# Supplementary Note: Sequential Edits to an Antibody Fv Modelled against a Bacterial Propanediol Utilization Protein

Target, propanediol utilization protein (possibly one domain of it): MANALTIRIETTGVVRSGNSKAGNEYHMCEAFGHLPGIPYPQRFEYYAAKQNEILPAGHYECDITCRVKDDRLWFEVDPRQARRVASPAAAKAPVQAAS

Starting antibody Fv, VH and VL: VH: EVKLEESGGGLVQPGGSMKLSCAASGFTFSDHRMDWVRQSPEKGLEWVAEIDPKSRNYAIHYAESVKGRFTVSRDDSKSSVYLQMNSLRAEDTGIYYCSGISYRYWGQGTLVTVSA VL: QVVLTQSPGIMSASPGEKVTITCSASSSLTLMYWFQQKPGTSPKLWIYSTNKLASGVPARFRGSGSGTSYSLTISRMEAEDAATYYCQQTFGLPYTFGGGTKLEIK

Computed backbone of the complex, before any changes:
């Protein structure tokens, strides 16, 4: 069974909203992603078309959608399939004595 | 030029049914959410329903006042959106508009009168 | 659901006057739409994204606000601006409109 690519994220509830040049409403939502090989969560924004797709502040596991466009891979977080998870004990800050 | 044109309105008795149509042109219809909005002197402008594009799995939402009685649908091959209205009530009387591209464009409206 | 309360419900302004119409939301929003409607016509998008003018809208119009308080301002009233103005939120379902502000020319 091929499993979906997933990412652990922390969301803040902070949202920026507007309309694109094409006219479509958008909501850009603040999150912090746990990327392989990177020790600290990385800030990014995910897209929501509607309020009910905006994840309340918390910890989630999300699927990553992938497609090919113009011979390039494109990856996006899809909040509609996010699964709320417990705050992991491993989310503590790295020990400051490290480099 | 973007154009939306509603049709199908008229006089109907309470408890009756009616289907509204909205024909769209001048934009890539299949890429955009479409909405139905109605207007009456008593309630002003009232959002009725939305239907998302295919890329969002044609998701649908309704105003509580019409849920269970109205059905929105779309046919991307005809660039059209529809509103099937059942169990009509006097309070459903009003001008019905279709609107697209986050309300940038509105049709002229079609009048629905629900009266005995 | 989010209730939008427009104020005033009706007002008159002389040519050249500054006009301000307000829209108060029952909960915090991230953007506001404004529509202009004249009798016998459909609503027209006037301001989107809170403060951006729709195509063809004169530069004397301005939108502003955040959170629960939004406004539409006309720096200098003109006769053609007489119309009813509606605010709308699309942040939460159901989408809701304000009750309208009828603006008349003196």
């Amino acid at each position: 069974m091929a499993n979906a690519l997933t990412i652990r994220i922390e969301t803040t509830g902070v949202v920026r909203s507007g309309n694109s040049k094409a006219g479509n409403e958008y909501h850009m939502c603040e999150a912090f992603g746990h990327l392989p090989g990177i020790p600290y969560p990385q800030r990014f924004e995910y897209y929501a078309a509607k309020q009910n797709e905006i994840l309340p502040a918390g910890h989630y596991e999300c699927d990553i959608t992938c497609r090919v466009k113009d011979d390039r891979l494109w990856f996006e977080v899809d909040p509609r399939q996010a699964r709320r998870v417990a705050s992991p004990a491993a989310a503590k800050a790295p020990v400051q004595a490290a480099s | 030029e973007v154009k939306l044109e509603e049709s199908g309105g008229g006089l109907v008795q309470p408890g009756g049914s009616m289907k509204l149509s909205c024909a769209a042109s001048g934009f890539t219809f299949s890429d955009h959410r479409m909405d139905w909005v109605r207007q009456s002197p008593e309630k002003g402008l009232e959002w009725v329903a939305e239907i998302d594009p295919k890329s969002r799995n044609y998701a649908i939402h309704y105003a509580e006042s019409v849920k269970g009685r109205f059905t929105v649908s779309r046919d991307d091959s005809k660039s059209s959106v529809y509103l099937q209205m059942n169990s009509l009530r006097a309070e459903d009387t009003g001008i019905y508009y279709c609107s697209g591209i986050s309300y940038r464009y509105w049709g002229q409206g079609t009048l629905v009168t629900v009266s005995a | 659901q989010v209730v939008l309360t427009q104020s005033p419900g009706i007002m008159s302004a002389s040519p050249g006057e500054k006009v301000t119409i307000t829209c108060s939301a029952s909960s915090s929003l991230t953007l506001m739409y404004w529509f202009q409607q004249k009798p016998g016509t459909s609503p027209k998008l006037w301001i989107y994204s809170t403060n951006k003018l729709a195509s063809g809208v004169p530069a004397r119009f301005r939108g502003s606000g955040s959170g629960t308080s939004y406004s539409l301002t006309i720096s200098r009233m003109e006769a053609e601006d007489a119309a009813t103005y509606y605010c709308q939120q699309t942040f939460g379902l159901p989408y809701t409109f304000g009750g309208g502000t009828k603006l008349e020319i003196k």

All structures and all rankings described here were computed; nothing was measured at the bench. Residues were numbered sequentially along each chain shown, not by an antibody numbering scheme. Each mutant was compared with the parent sequence, meaning the best design up to that point, and replaced it only if it ranked higher.

## The site before any edit

In the starting model, VH lay over a charged patch of the target. Glu50 and Asp52 in CDR-H2 formed salt bridges with target Lys50, and Arg56 in the same loop paired with target Glu53, although target Arg80 lay close by with a like charge. His32 in CDR-H1 hydrogen-bonded to target Asn24. In CDR-H3, Ile101 packed against target Gly23, and the Ser102 side chain hydrogen-bonded to the backbone of target Glu25.

VL covered the neighboring surface. In CDR-L1, Leu31 packed on target Glu25 and Tyr33 hydrogen-bonded to it. Framework Tyr48 packed on target Asn19, Ser49 in CDR-L2 hydrogen-bonded to that same asparagine, and Phe91 in CDR-L3 rested on target Gln51.

## VL p.Tyr33Phe with VL p.Phe91Trp

This double mutant scored below the parent sequence, which was retained. Tyr33 had hydrogen-bonded to target Glu25, and Phe91 had packed on target Gln51. The mutant complex was not placed confidently, so its new contacts could not be read. Phenylalanine lacks the tyrosine hydroxyl, and losing that polar group beside Glu25 may have contributed. The share of the larger tryptophan could not be separated.

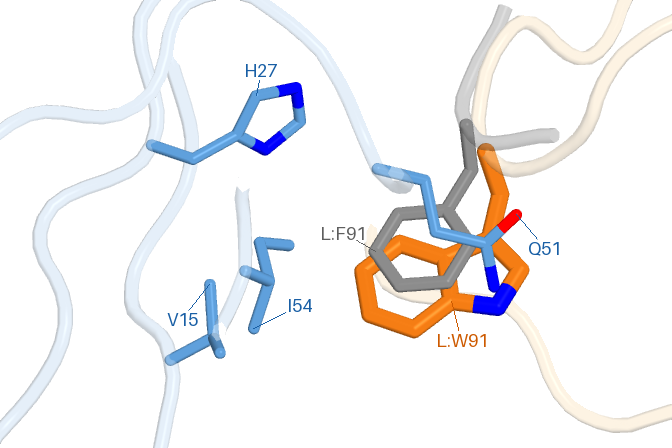
VL p.Phe91Trp, with the variant laid onto the earlier design's pose: the old side chain is gray, the new one orange, and target residues Val15, His27, Gln51 and Ile54 are blue. These views use one predicted model apiece and draw its polar contacts as dashes; a bond that most other predictions lack is treated as absent in the text.

## VH p.Ser102Glu with VL p.Gly92His

The calculation disfavored this pair, and the parent sequence stood. Ser102, in CDR-H3, had hydrogen-bonded to the backbone of target Glu25; Gly92, in CDR-L3, had made no steady contact with the target. Again the model gave no reliable placement. Glutamate is much bulkier than serine and may have fitted poorly there, but histidine arrived at the same time and could also have been responsible.

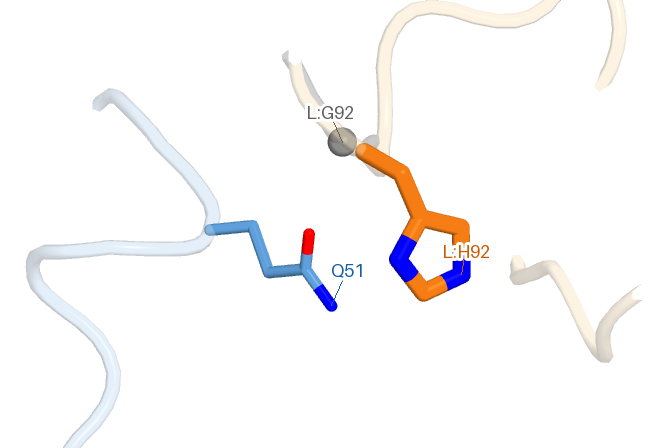
VL p.Gly92His near target Gln51, with the variant laid onto the earlier design's pose.

## VH p.Arg33Trp with VL p.Leu31Val

This mutant scored level with the parent sequence, so neither edit was carried forward. In CDR-H1, Arg33 had made no steady contact, whereas Trp33 packed on target Ala49 and Lys50. In CDR-L1, Leu31 had packed on target Glu25, while the shorter Val31 packed on target Gln51. Leu93 of VL also gained packing on target Asn52. The contacts do not explain why these additions brought no net gain.

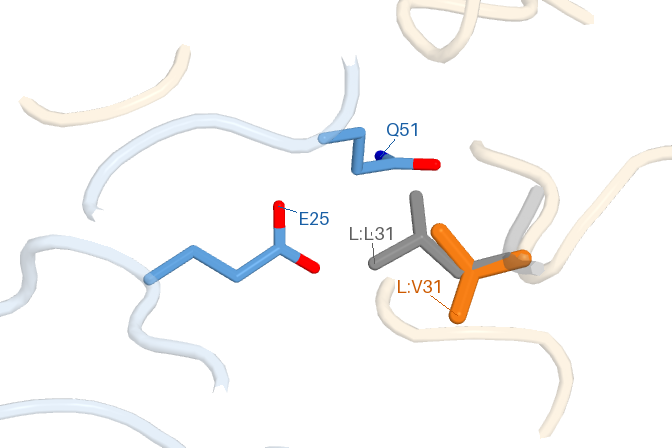
VL p.Leu31Val near target Glu25 and Gln51, with the old binder laid onto the new pose.

## VH p.Arg56Met

The methionine mutant came out behind in the prediction, and the parent sequence was kept. Arg56, in CDR-H2, had formed a salt bridge with target Glu53 while sitting near the like-charged Arg80. Methionine carries no charge and cannot form that salt bridge, which probably outweighed any relief from Arg80. The mutant's own contacts could not be assigned with confidence.

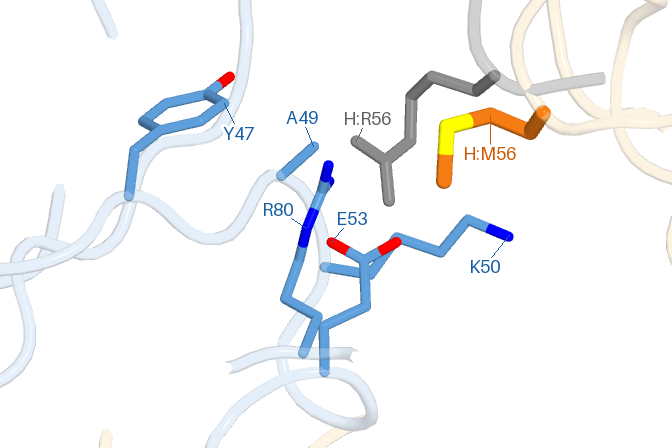
VH p.Arg56Met, drawn with target residues Tyr47, Ala49, Lys50, Glu53 and Arg80.

## VH p.Ser102Asp

Aspartate at this CDR-H3 position was inferior by the score, and Ser102 stayed in the parent sequence. The serine side chain had hydrogen-bonded to the backbone of target Glu25; no dependable pose showed what aspartate did instead. The likely inference is that a small, neutral side chain suits this spot beside an acidic residue better than a larger, negatively charged one. As a single edit, this result belongs to position 102 alone.

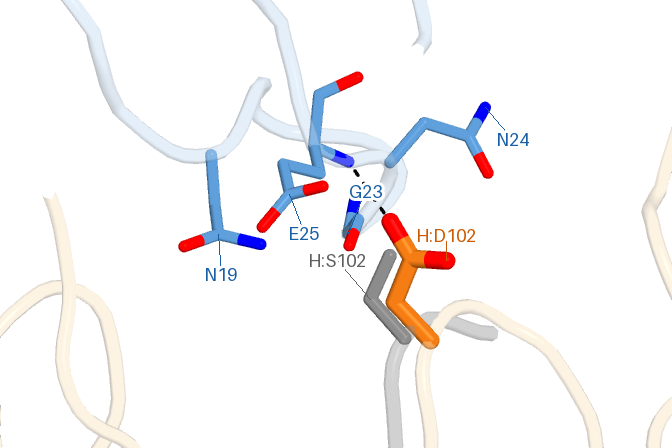
VH p.Ser102Asp, drawn with target residues Asn19, Gly23, Asn24 and Glu25.

## VH p.Ile101Ala with VL p.Tyr33Phe

The pair underperformed in silico and was set aside. Ile101, in CDR-H3, had packed on target Gly23, and Tyr33, in CDR-L1, had hydrogen-bonded to target Glu25. Alanine offers less hydrophobic surface, and phenylalanine has no hydroxyl, so either change could have weakened the modelled interface. The two effects were not separated, and the mutant's pose was uncertain.

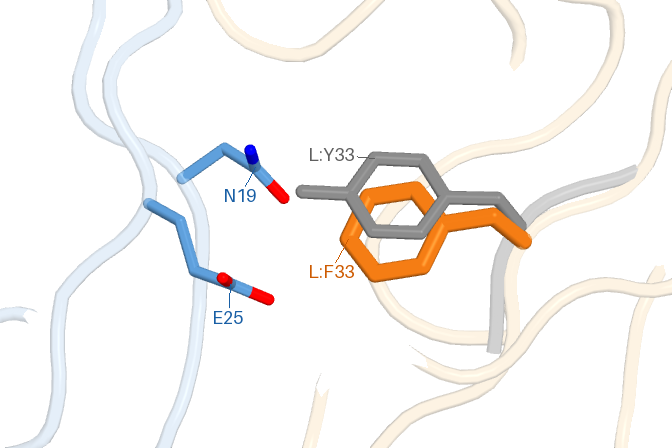
VL p.Tyr33Phe near target Asn19 and Glu25, with the variant laid onto the earlier design's pose.

## VH p.Ile101Leu with VL p.Ser49Thr

This mutant also scored below the parent sequence, which remained unchanged. Ile101 had packed on target Gly23, and Ser49, in CDR-L2, had hydrogen-bonded to target Asn19. Both replacements were conservative: leucine is hydrophobic like isoleucine but branches differently, and threonine keeps a hydroxyl while adding a methyl group. Small differences in shape may have mattered, but without a trustworthy pose this is tentative, and neither edit can be singled out.

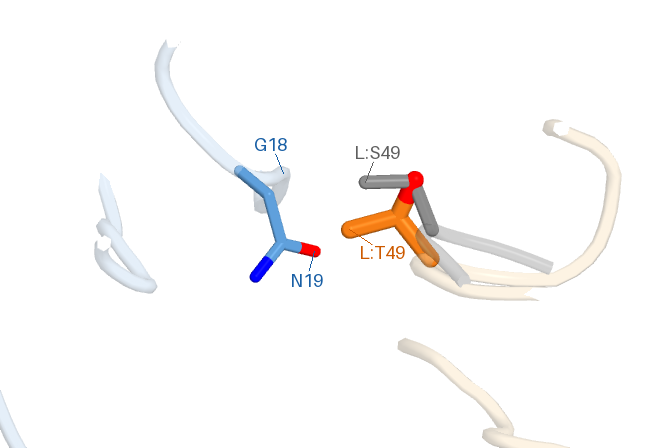
VL p.Ser49Thr near target Gly18 and Asn19, with the variant laid onto the earlier design's pose.

## VH p.Ser102His with VH p.Arg104Asn

With both CDR-H3 edits in place, the mutant was disfavored by the calculation, and the parent sequence was retained. Ser102 had hydrogen-bonded to the backbone of target Glu25, while Arg104 had made only slight contact with target Asn19 and Gly23. Histidine is considerably larger than serine, which may have disturbed the close approach there. Asparagine's part remains unknown, since the new interface was not resolved.

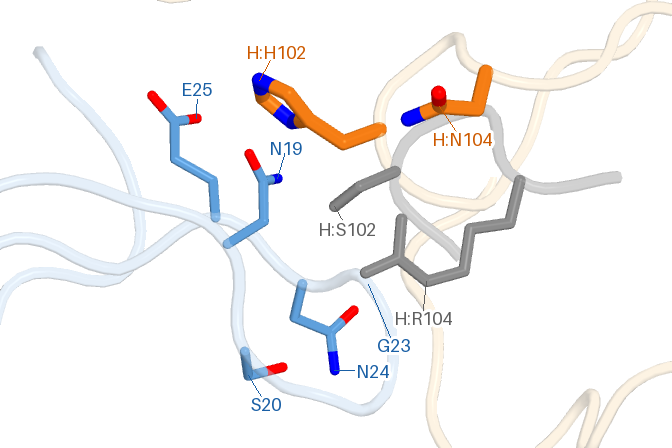
VH p.Ser102His and p.Arg104Asn, drawn with target residues Asn19, Ser20, Gly23, Asn24 and Glu25.

## VH p.Ser102Ile with VL p.Phe91Met

This combination fell behind the parent sequence in the prediction and was not adopted. Isoleucine cannot replace the side-chain hydrogen bond that Ser102 had made to the backbone of target Glu25, which offers one plausible reason. Phe91, in CDR-L3, had packed on target Gln51, and methionine replaced its aromatic ring with a flexible chain. The model did not settle on a pose that could divide the blame.

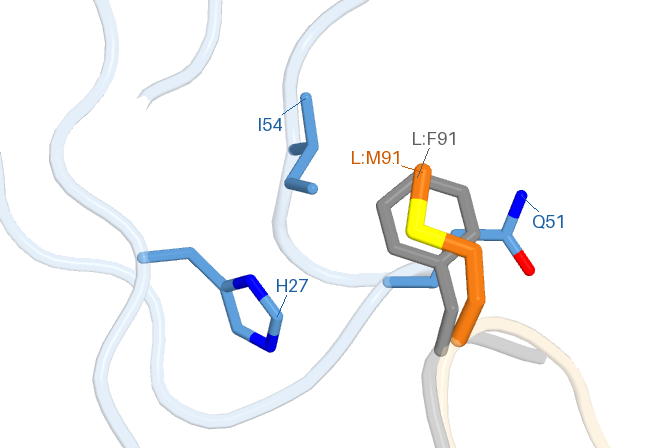
VL p.Phe91Met near target His27, Gln51 and Ile54, with the variant laid onto the earlier design's pose.

## VL p.Leu31Ile with VL p.Tyr33His

These two CDR-L1 edits together were inferior by the score, leaving the parent sequence in place. Leu31 had packed on target Glu25, and Tyr33 had hydrogen-bonded to the same residue. Histidine is polar but lacks tyrosine's phenol group, so loss of that group is a possible cause. The effect of isoleucine was not isolated, and no new contacts could be read reliably.

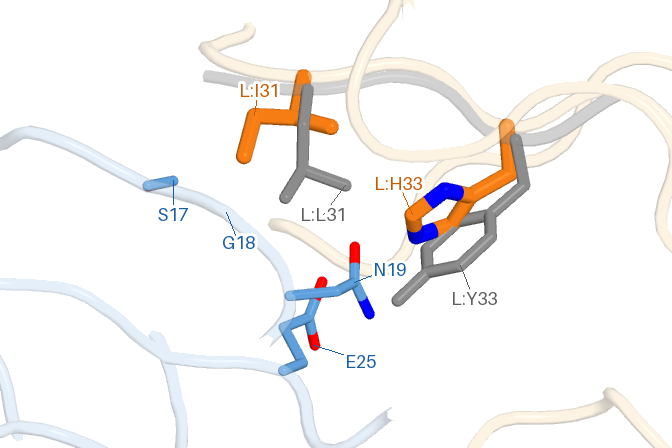
VL p.Leu31Ile and p.Tyr33His, drawn with target residues Ser17, Gly18, Asn19 and Glu25, with the variant laid onto the earlier design's pose.

## VL p.Leu31Tyr

The tyrosine mutant outperformed the parent sequence in silico and became the new parent sequence. Leu31 had packed on target Glu25; Tyr31 instead hydrogen-bonded to target Ser17 and packed on Ser17, His27 and Gln51. Its larger aromatic surface and polar hydroxyl probably suited this mixed patch. Elsewhere, VH Glu50 gained packing on target Lys50 and VL Leu93 on target Asn52, while VL Phe91 lost its packing on Gln51.

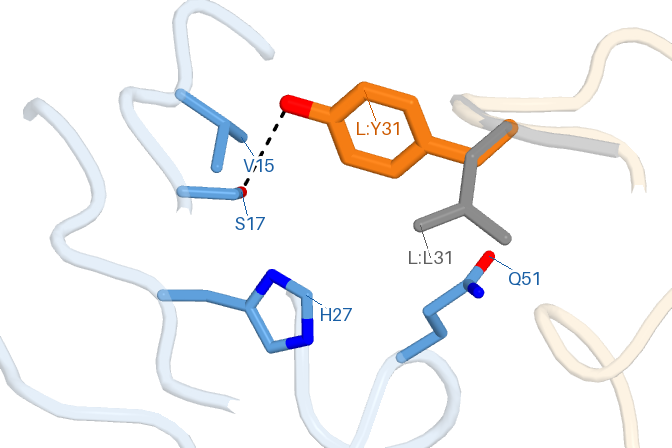
VL p.Leu31Tyr near target Val15, Ser17, His27 and Gln51, with the old binder laid onto the new pose.

## VL p.Thr30Val with VL p.Tyr48Gln

This double mutant scored far above the parent sequence, and both edits were carried forward. Thr30, in CDR-L1, had only grazed target Ile54, and Val30 showed no steady contact in this model. Framework Tyr48 had touched target Asn19 lightly, whereas Gln48 hydrogen-bonded to it, as might be expected of a polar amide beside a polar residue. VH Ser102 and VL Tyr33 also gained packing on target Glu25, and VH Arg104 gained a hydrogen bond to the backbone of target Gly23. The large gain belongs to the pair, not to either edit alone.

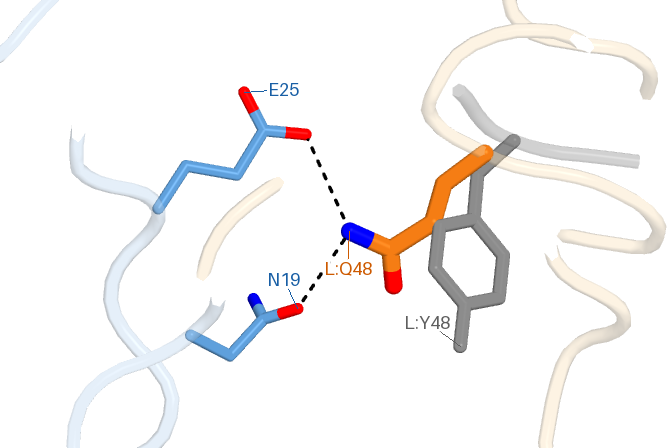
VL p.Tyr48Gln, drawn with target residues Asn19 and Glu25.

## VL p.Tyr31Ser with VL p.Leu93Asn

The mutant underperformed the parent sequence in silico, so Tyr31 and Leu93 were kept. Tyr31 had hydrogen-bonded to target Ser17 and packed on Ser17, His27 and Gln51; Ser31 kept only a hydrogen bond, now to Gln51. In CDR-L3, Leu93 had packed on target Asn52, and Asn93 hydrogen-bonded to it. Val30 and Phe91 of VL gained packing on Gln51, but VH Ser102 and VL Tyr33 lost packing on Glu25, and VH Arg104 lost a hydrogen bond to Asn19. Serine's much smaller surface is a likely contributor, though the edits were not tested apart.

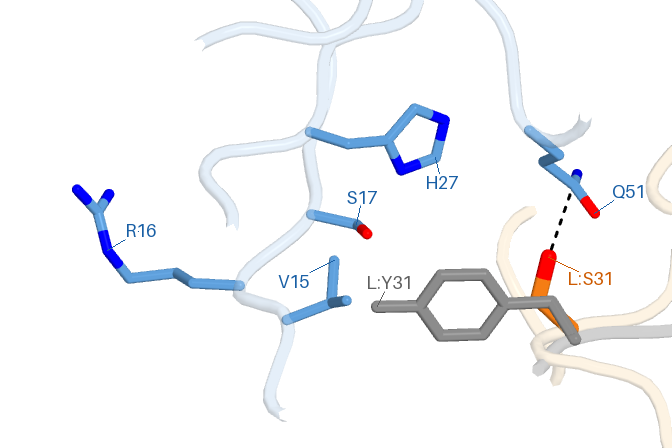
VL p.Tyr31Ser, drawn with target residues Val15, Arg16, Ser17, His27 and Gln51.

## VH p.Asp31Gly with VH p.Arg33Lys

This pair of CDR-H1 edits came out ahead in the prediction and entered the parent sequence. Asp31 had barely met target Asn24, whereas Gly31 hydrogen-bonded to it through its own backbone. Arg33 had packed on target Lys50 despite the like charge; Lys33 still packed there, and its positive charge was no longer flagged as close to that of Lys50. VH Ser102 and VL Tyr33 lost packing on target Glu25, so the contacts explain the gain only partly, and neither edit can claim it alone.

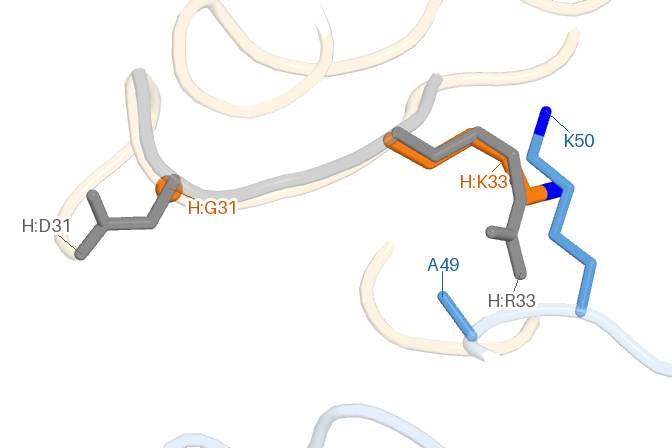
VH p.Arg33Lys and p.Asp31Gly, drawn with target residues Ala49 and Lys50.

## VL p.Val30Thr

Restoring threonine lowered the score, and Val30 was retained. In the parent sequence, Val30 packed on target Val95 and Ala97; Thr30 made only slight contact with target Val15 and Ile54. Valine's nonpolar side chain probably suits this hydrophobic surface better. The hydrogen bond from VL Gln48 to target Glu25 was also lost. This single edit supports valine at position 30 in this background.

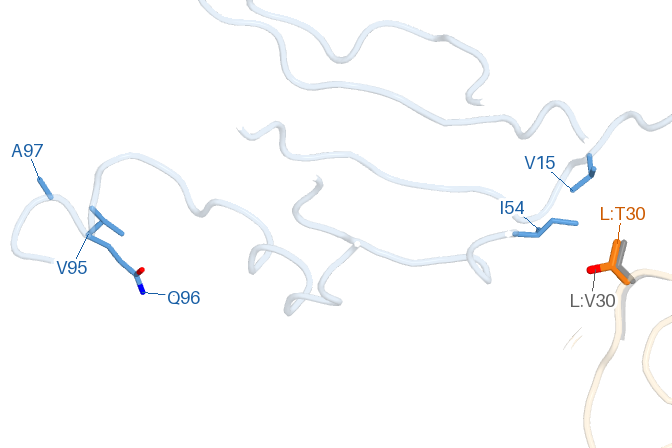
VL p.Val30Thr, drawn with target residues Val15, Ile54, Val95, Gln96 and Ala97.

## The final design

The best design overall was the parent sequence carrying VH p.Asp31Gly and p.Arg33Lys with VL p.Thr30Val, p.Leu31Tyr and p.Tyr48Gln. It ranked far above the starting antibody, with moderate confidence in its predicted interface.

Final antibody Fv, VH and VL: VH: EVKLEESGGGLVQPGGSMKLSCAASGFTFSGHKMDWVRQSPEKGLEWVAEIDPKSRNYAIHYAESVKGRFTVSRDDSKSSVYLQMNSLRAEDTGIYYCSGISYRYWGQGTLVTVSA VL: QVVLTQSPGIMSASPGEKVTITCSASSSLVYMYWFQQKPGTSPKLWIQSTNKLASGVPARFRGSGSGTSYSLTISRMEAEDAATYYCQQTFGLPYTFGGGTKLEIK

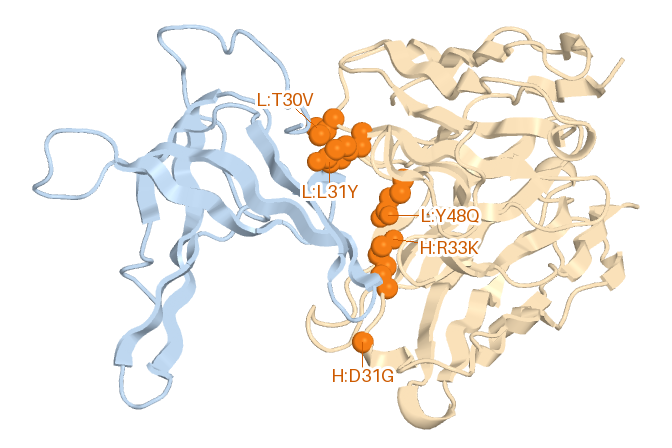
The whole final complex, with the target pale blue, the binder pale orange, and the side chains that differ from the start shown as orange spheres.

## What this target wants from a binder

On the VH side, the predictions favor charges that complement the target. Glu50 and Asp52 faced target Lys50 throughout but were never varied, so their importance is inferred from contacts alone. Arg56 has firmer support: removing its charge, as a single edit, lowered the score. At position 102, serine is favored. Aspartate alone was worse, and glutamate, histidine and isoleucine were each worse in combination, so bulky or acidic replacements are best avoided. Ile101 and Arg104 also looked worth keeping, though their replacements were tested only alongside other edits. Glycine at 31 and lysine at 33 were favored as a pair.

On the VL side, position 31 favors a large aromatic residue with a hydroxyl. Tyrosine improved the score by itself; valine was neutral and isoleucine and serine were worse, all three in combinations. Position 30 favors a small hydrophobic side chain against target Val95 and Ala97. Gln48 offers polar contacts to target Asn19 and Glu25, but its benefit was seen only together with Val30. Tyr33 is best left alone, since phenylalanine and histidine both accompanied losses, though never as single edits. The evidence for keeping Ser49, Phe91, Gly92 and Leu93 is similarly confounded.

Overall, the predictions favor matched charges near target Lys50 and Glu53, a small neutral side chain at VH 102 beside Glu25, and a tyrosine beside a small hydrophobic residue in CDR-L1. Whether any of these antibodies binds the target remains untested.